Side-chain changes in a minibinder against GspF

The starting design is a 92-residue helical minibinder that lies against the bacterial general secretion pathway protein GspF. All structures and outcomes here are computed, so each verdict reflects a predicted interface and not a measured affinity.

Target sequence: MQRPRTAKEYFELVDQTLFEIEELRWSAEYDAEDLGGALKFLDPLEAEVRKLRAQMLDGTYHFGNADLQFMEIVAQQNTALLPFKSLLQSINQTHKHGLLVDEE

Starting design: NNPKNMEELGLVLGENPELFKDVLKDMLRDYLRGFYKELKIIKKGLKIVEKSKFKGTKIGKKIKKALEKFKEHYQKQIKETEEELRELYASQ

Target residues are always marked as such, and all others belong to the binder. The binder's second and third helices face a target helix rich in acidic and aromatic side chains. Lys25, Arg29 and Arg86 form salt bridges to it, while Leu32, Tyr36, Leu39, Leu85 and Tyr89 lie along target Phe19, Trp26 and Tyr30. The first helix touches target Ala7 and Phe63. Each variant is made from the running best and compared with it.

Problem: Is the Asp22 to Arg variant predicted to bind the target more strongly?

Solution: Yes, it appears to. In the second helix, Asp22 pairs with target Lys8 but sits near the like charge of target Glu12. Arginine bridges to target Glu12 and Asp15, which probably outweighs its closeness to target Arg53, and Glu18 takes over the pairing with target Lys8. This variant becomes the running best.

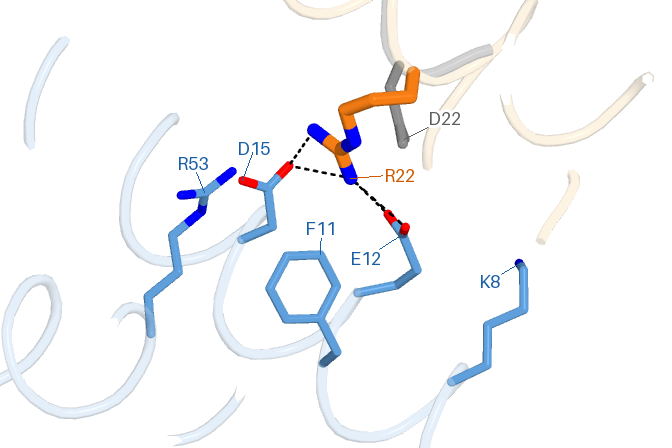
Asp22 to Arg, with the old side chain gray, the new one orange, and target Lys8, Glu12, Asp15 and Arg53 blue. Each close-up shows one of several predicted models, with close polar atoms joined by dashes; the text counts only contacts that most of the models share.

Problem: If Arg33 were changed to Val, would binding suffer?

Solution: Yes, predicted binding would suffer. Both side chains rest against target Trp26 from the second helix, so the contacts do not explain the loss. Short, branched valine may cover the ring less well or suit the helix poorly. Arg33 stays.

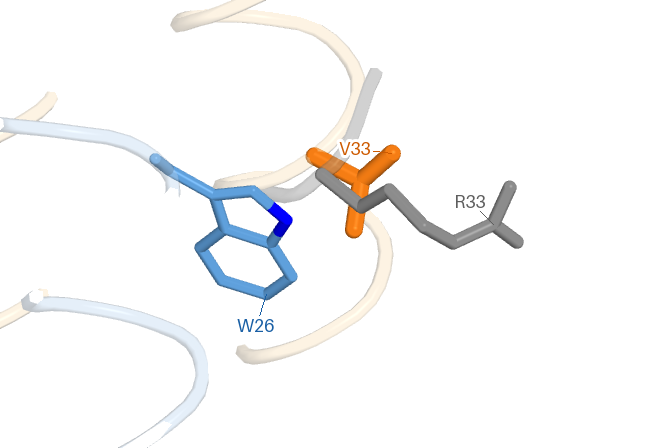
Arg33 to Val beside target Trp26.

Problem: Could you tell me whether Lys4 to His, Leu39 to Val and Lys43 to Asn together improve affinity?

Solution: No, predicted affinity drops sharply, and no reliable pose emerges. In the running best, Lys4 makes a backbone hydrogen bond from its loop to target His62. Leu39 and Lys43 in the second helix touch target Tyr30, the lysine also bonding to its backbone. Shorter side chains may miss that tyrosine, but no single change can be blamed. None is kept.

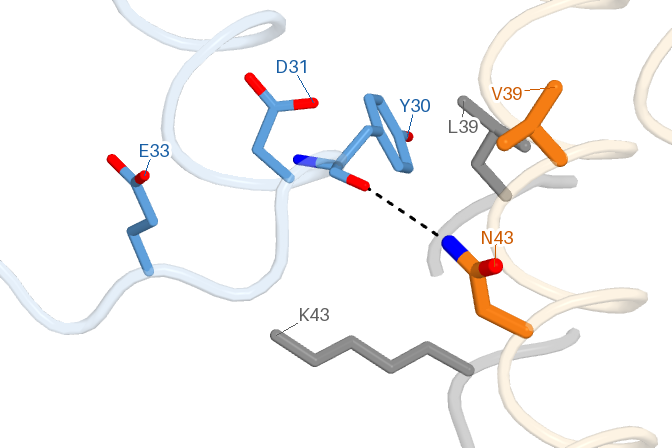
Lys43 to Asn and Leu39 to Val near target Tyr30, Asp31 and Glu33.

Problem: Identify the impact of Pro3 to Lys, Met6 to Asn and Tyr89 to Asn on binding strength.

Solution: Predicted binding strength decreases greatly, and the binder's placement becomes uncertain. Beforehand, Pro3 in the opening loop touches target Phe63, and Met6 in the first helix touches target Gly59. Tyr89 in the third helix hydrogen-bonds to target Asp15 and lies against target Gln16 and Phe19. Any of these could matter, and the set is dropped.

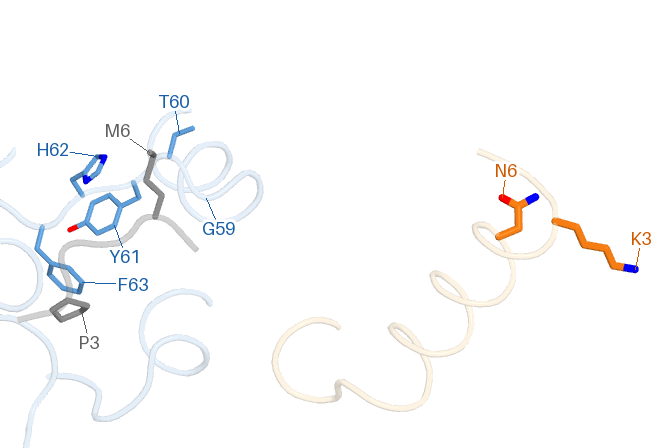
Met6 to Asn and Pro3 to Lys, laid onto the earlier pose, near target Gly59, His62 and Phe63.

Problem: Is the Tyr89 to Arg variant predicted to bind more strongly?

Solution: No, it appears to bind far more weakly, with no dependable pose. A positive charge might seem suited to target Asp15, but tyrosine offers both a hydrogen bond there and a ring against target Phe19. That combination probably matters more than charge, and Tyr89 stays.

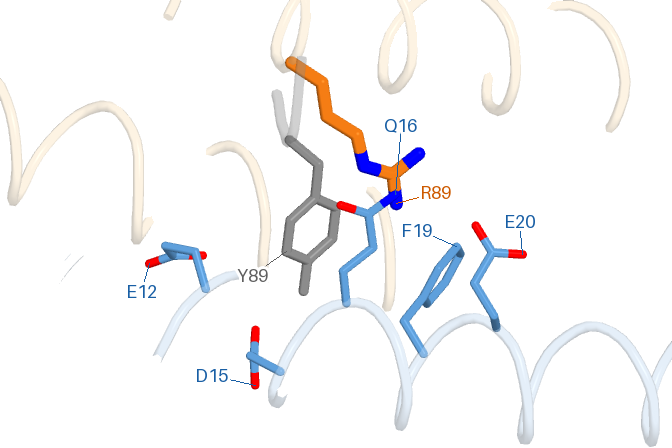
Tyr89 to Arg among target Asp15, Gln16 and Phe19.

Problem: If Tyr36 were changed to Glu, would binding suffer?

Solution: Yes, predicted binding would suffer badly, leaving no trustworthy pose. From the second helix, Tyr36 hydrogen-bonds to target Glu23 and nestles against target Trp26, Ser27 and Tyr30. Glutamate removes the ring and brings a negative charge toward an acid, both plausible costs. The change is dropped.

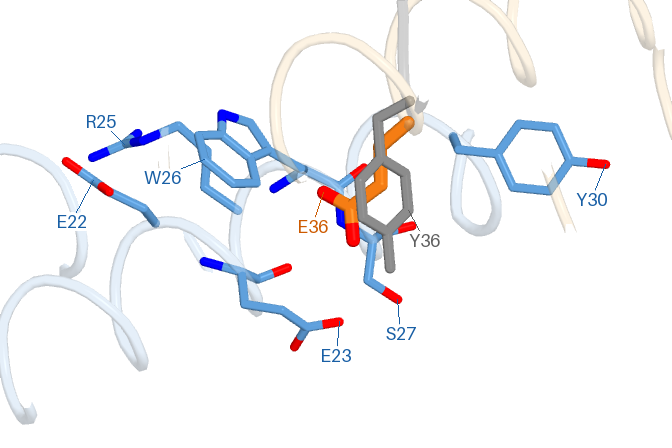
Tyr36 to Glu, laid onto the earlier pose, near target Glu23, Trp26 and Tyr30.

Problem: Could you tell me whether Arg29 to Gln improves affinity?

Solution: No, predicted affinity drops. Arg29 in the second helix bridges to target Asp15 and Glu22 while leaning on target Phe19. Neutral glutamine keeps the packing but loses both bridges, and Arg22 loses its bridge to target Glu12. Positive charge seems useful here, and Arg29 stays.

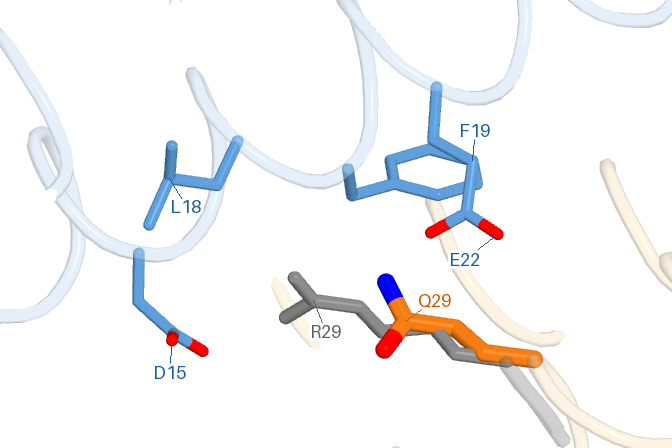
Arg29 to Gln facing target Asp15, Phe19 and Glu22.

Problem: Identify the impact of Met6 to Leu, Tyr36 to Val and Leu39 to Val on binding strength.

Solution: Predicted binding strength decreases greatly, and the complex cannot be placed with confidence. Met6 had touched target Gly59, and the other two had shared target Tyr30. Losing the ring at 36 and its bond to target Glu23 is a plausible cause, though the changes are not separated. None is kept.

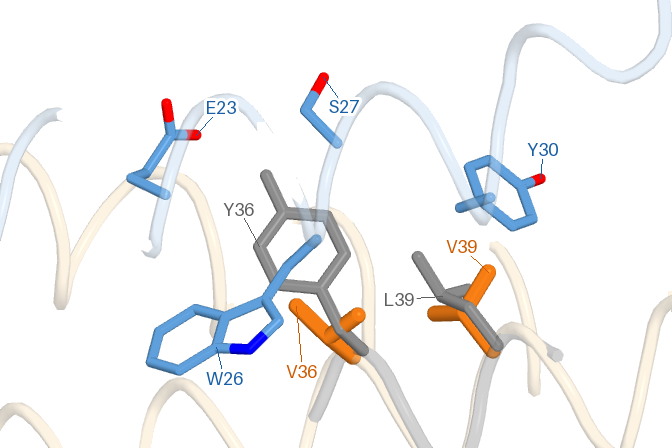
Tyr36 to Val and Leu39 to Val, laid onto the earlier pose, near target Glu23, Trp26 and Tyr30.

Problem: Is the Leu11 to Glu variant predicted to bind more strongly?

Solution: No, it appears comparable. Leu11 in the first helix touches target Lys8, whereas glutamate finds no lasting partner despite its opposite charge. The original contact seems to contribute little, and the running best is unchanged.

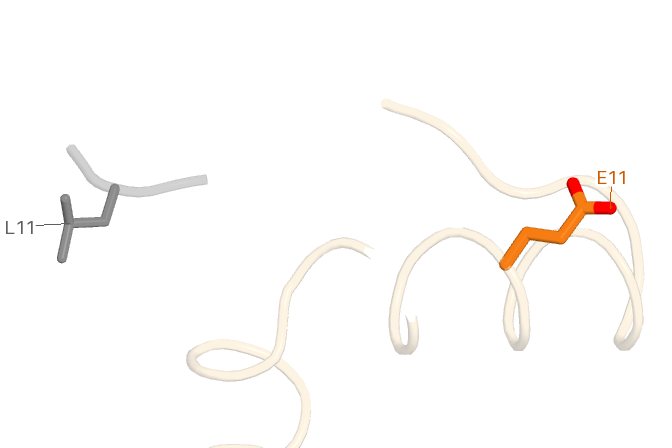
Leu11 to Glu, with the old binder laid onto the new pose.

Problem: If Glu8 to Trp, Arg22 to Lys and Lys43 to Leu were made together, would binding suffer?

Solution: Yes, predicted binding would suffer severely, with no reliable pose. Glu8 in the first helix has no steady partner to lose, but Arg22 bridges to target Glu12 and Asp15, and Lys43 bonds to the backbone of target Tyr30. A leucine side chain cannot make that bond, although its share of the loss is unknown. The set is dropped.

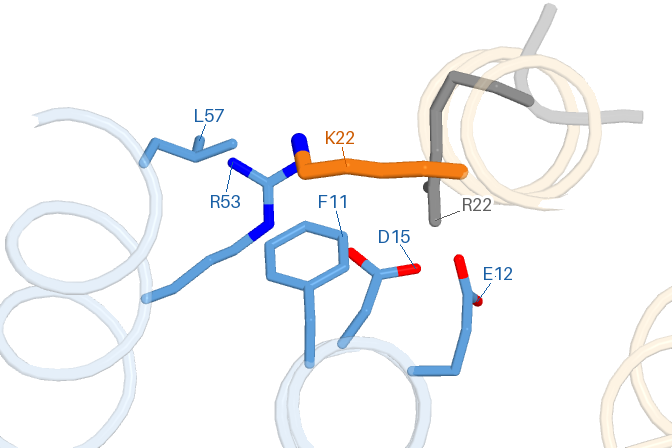
Arg22 to Lys, laid onto the earlier pose, near target Glu12, Asp15 and Arg53.

Problem: Could you tell me whether Met6 to Gln improves affinity?

Solution: No, predicted affinity is about steady. The more polar glutamine gives up methionine's contact with target Gly59 at little cost, again suggesting that the first helix is peripheral. Met6 stays.

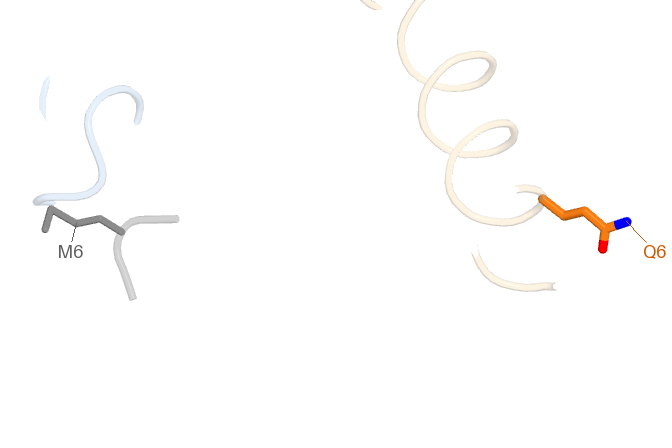
Met6 to Gln, with the old binder laid onto the new pose.

Problem: Identify the impact of Arg33 to Lys on binding strength.

Solution: Predicted binding strength increases. Lysine still rests on target Trp26, while the pose shifts and Tyr36 gains packing against target Glu23. The weaker valine variant gains that same contact, so it cannot by itself explain the result. A long, unbranched chain may simply fit the ring better. Lys33 joins Arg22 in the running best.

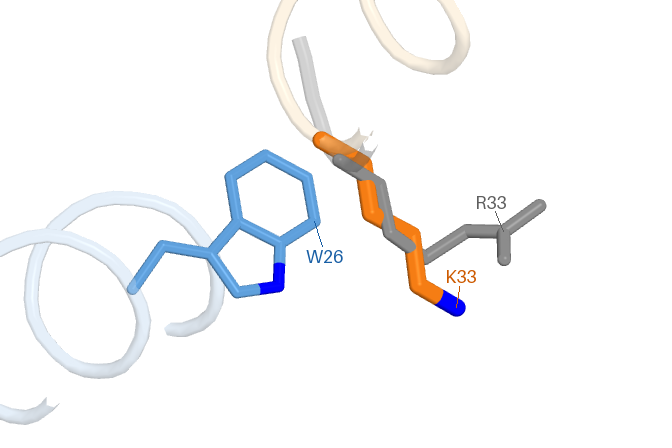
Arg33 to Lys beside target Trp26.

Problem: Is the Leu39 to Trp variant predicted to bind more strongly?

Solution: No, it appears to bind far more weakly. Leucine touches target Tyr30, and tryptophan also reaches target Trp26 and Glu29. However, the pose shifts: Leu32 and Lys33 leave target Trp26, and Tyr36 loses its hydrogen bond to target Glu23. The bulky ring seems to displace better contacts than it creates. Leu39 stays.

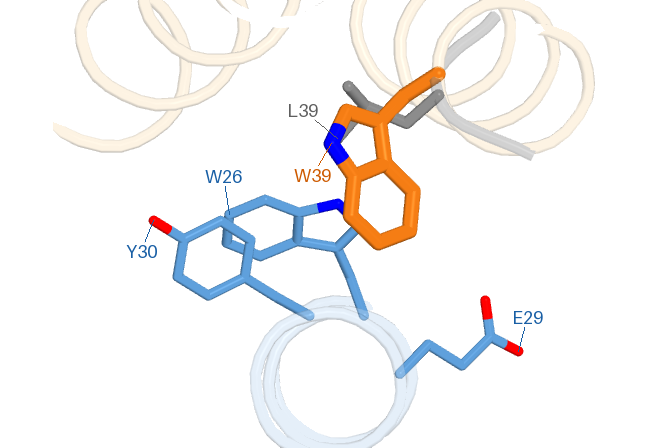
Leu39 to Trp near target Trp26, Glu29 and Tyr30, with the old binder laid onto the new pose.

Problem: If Arg86 were changed to Pro, would binding suffer?

Solution: Yes, predicted binding would suffer greatly, and no convincing pose remains. Arg86 bridges from the third helix to target Glu20 and Glu23. Proline removes that charge and, lacking a backbone amide hydrogen, probably disturbs the helix too. The change is dropped.

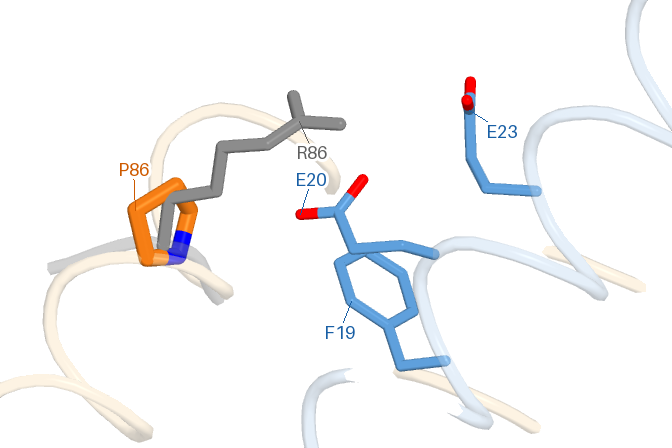
Arg86 to Pro, laid onto the earlier pose, near target Phe19, Glu20 and Glu23.

Problem: Could you tell me whether Tyr36 to Lys improves affinity?

Solution: No, predicted affinity drops steeply, and the pose is uncertain. Lysine could in principle pair with target Glu23, but it has no flat face for target Trp26 and Ser27. Since both charges fare badly here, the missing ring is the likelier cause. Tyr36 stays.

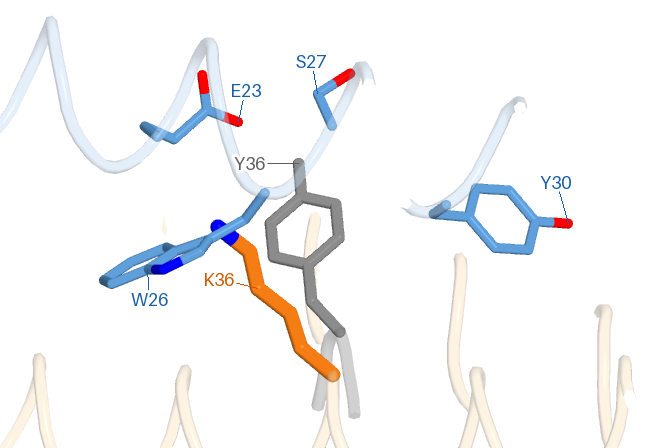
Tyr36 to Lys, laid onto the earlier pose, near target Glu23, Trp26 and Ser27.

Problem: Identify the impact of Glu18 to Asp on binding strength.

Solution: Predicted binding strength is essentially unaffected. The shorter acid, in the second helix, keeps the salt bridge to target Lys8 but no longer packs against it. The pose shifts and the first helix gains contacts, with no clear net benefit. Glu18 stays.

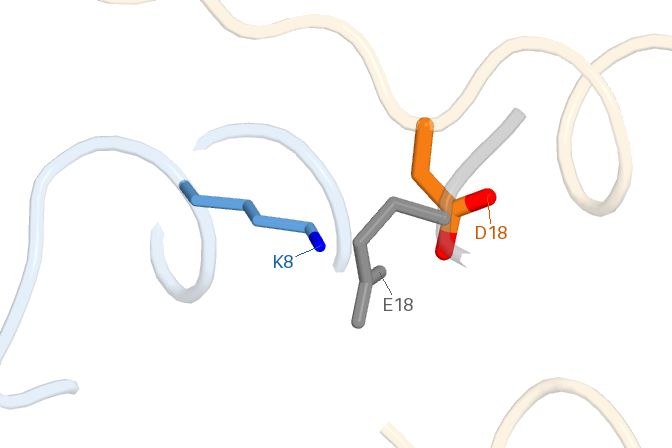
Glu18 to Asp beside target Lys8.

Problem: Is the variant with Tyr36 to Phe, Glu82 to Lys and Leu85 to Ile predicted to bind more strongly?

Solution: Yes, it appears to. Phe36 loses contact with target Glu23 but keeps a ring against target Trp26 and Ser27. In the third helix, Lys82 replaces a like charge near target Glu23 with a salt bridge, as Arg86 gives up its own bridge to that acid. Ile85 stays on target Phe19, and the pose shifts. Relief of repulsion may help, but no change is isolated. All three enter the running best.

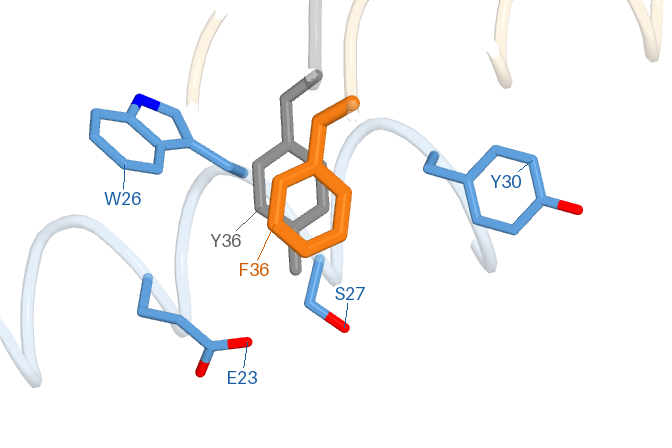
Tyr36 to Phe near target Glu23, Trp26, Ser27 and Tyr30.

Problem: If Arg22 to Phe, Arg29 to Lys and Phe36 to His were made together, would binding suffer?

Solution: No, predicted binding would actually improve. Phe22 gives up the bridges to target Glu12 and Asp15 and has no lasting contact. Lys29 keeps target Asp15 and Phe19 but loses target Glu22. His36 holds a ring against target Trp26 and restores the hydrogen bond to target Glu23. As the pose shifts, Lys40 pairs with target Glu29 and Leu32 reaches target Glu23. These gains may outweigh the lost bridges, though the credit cannot be divided. All three changes are carried forward.

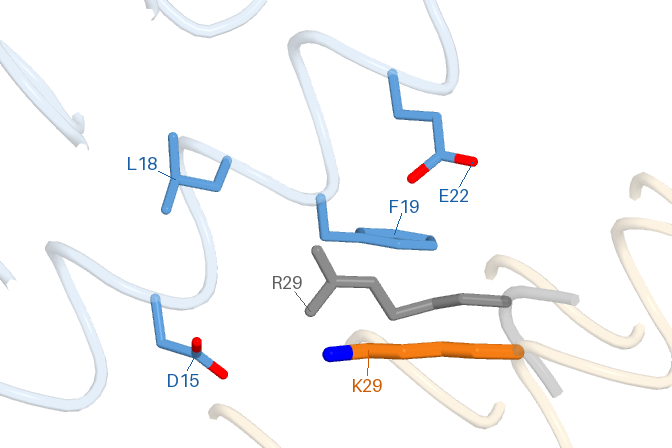
Arg29 to Lys facing target Asp15, Phe19 and Glu22.

Problem: Could you tell me whether Arg86 to Glu improves affinity?

Solution: No, predicted affinity drops sharply. The salt bridge to target Glu20 becomes a meeting of two negative charges. Glutamate suits helices well, so this result and the proline variant together suggest that the positive charge itself matters. Arg86 stays.

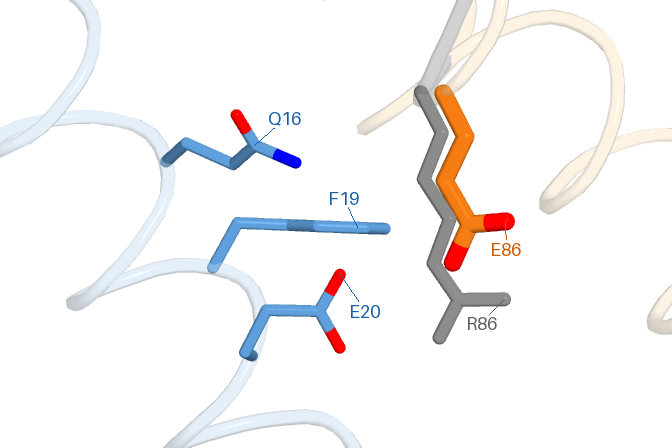
Arg86 to Glu near target Gln16, Phe19 and Glu20.

The overall best design carries Asp22 to Phe, Arg29 to Lys, Arg33 to Lys, Tyr36 to His, Glu82 to Lys and Leu85 to Ile. It is predicted to bind far better than the start, and its interface is modelled with confidence.

Final design: NNPKNMEELGLVLGENPELFKFVLKDMLKDYLKGFHKELKIIKKGLKIVEKSKFKGTKIGKKIKKALEKFKEHYQKQIKETKEEIRELYASQ

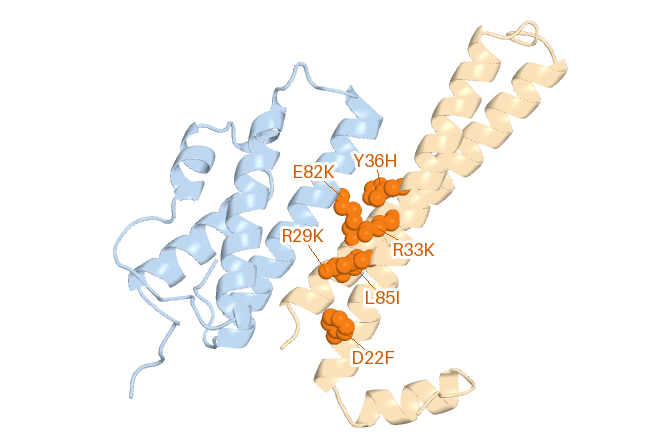
The final complex, with the target pale blue, the binder pale orange, and side chains that differ from the start as orange spheres.

The predictions favor a binder whose second and third helices meet the target's acids with positive charges. Lys25, Lys29, Lys40, Lys43 and Arg86 pair with target Glu12, Asp15, Glu29, Glu33 and Glu20, respectively, and single changes support the value of charge at 29 and 86. Arginine beats aspartate at 22, yet the best design does without it.

They also favor covering the target's aromatic side chains. Tyr89 lies on target Phe19, as do Leu32 and Ile85, and it also bonds to target Asp15. Position 36 appears to need a ring against target Trp26, with tyrosine, phenylalanine and histidine all accommodated. Leucine suits 39 beside target Tyr30, and lysine is the best residue tried at 33, while the single changes at 6, 11 and 18 make little difference. The predictions argue against an acid or proline at 86, glutamine at 29, valine at 33, a bulky ring at 39, and trading the ring at 36 or 89 for a flexible, charged chain.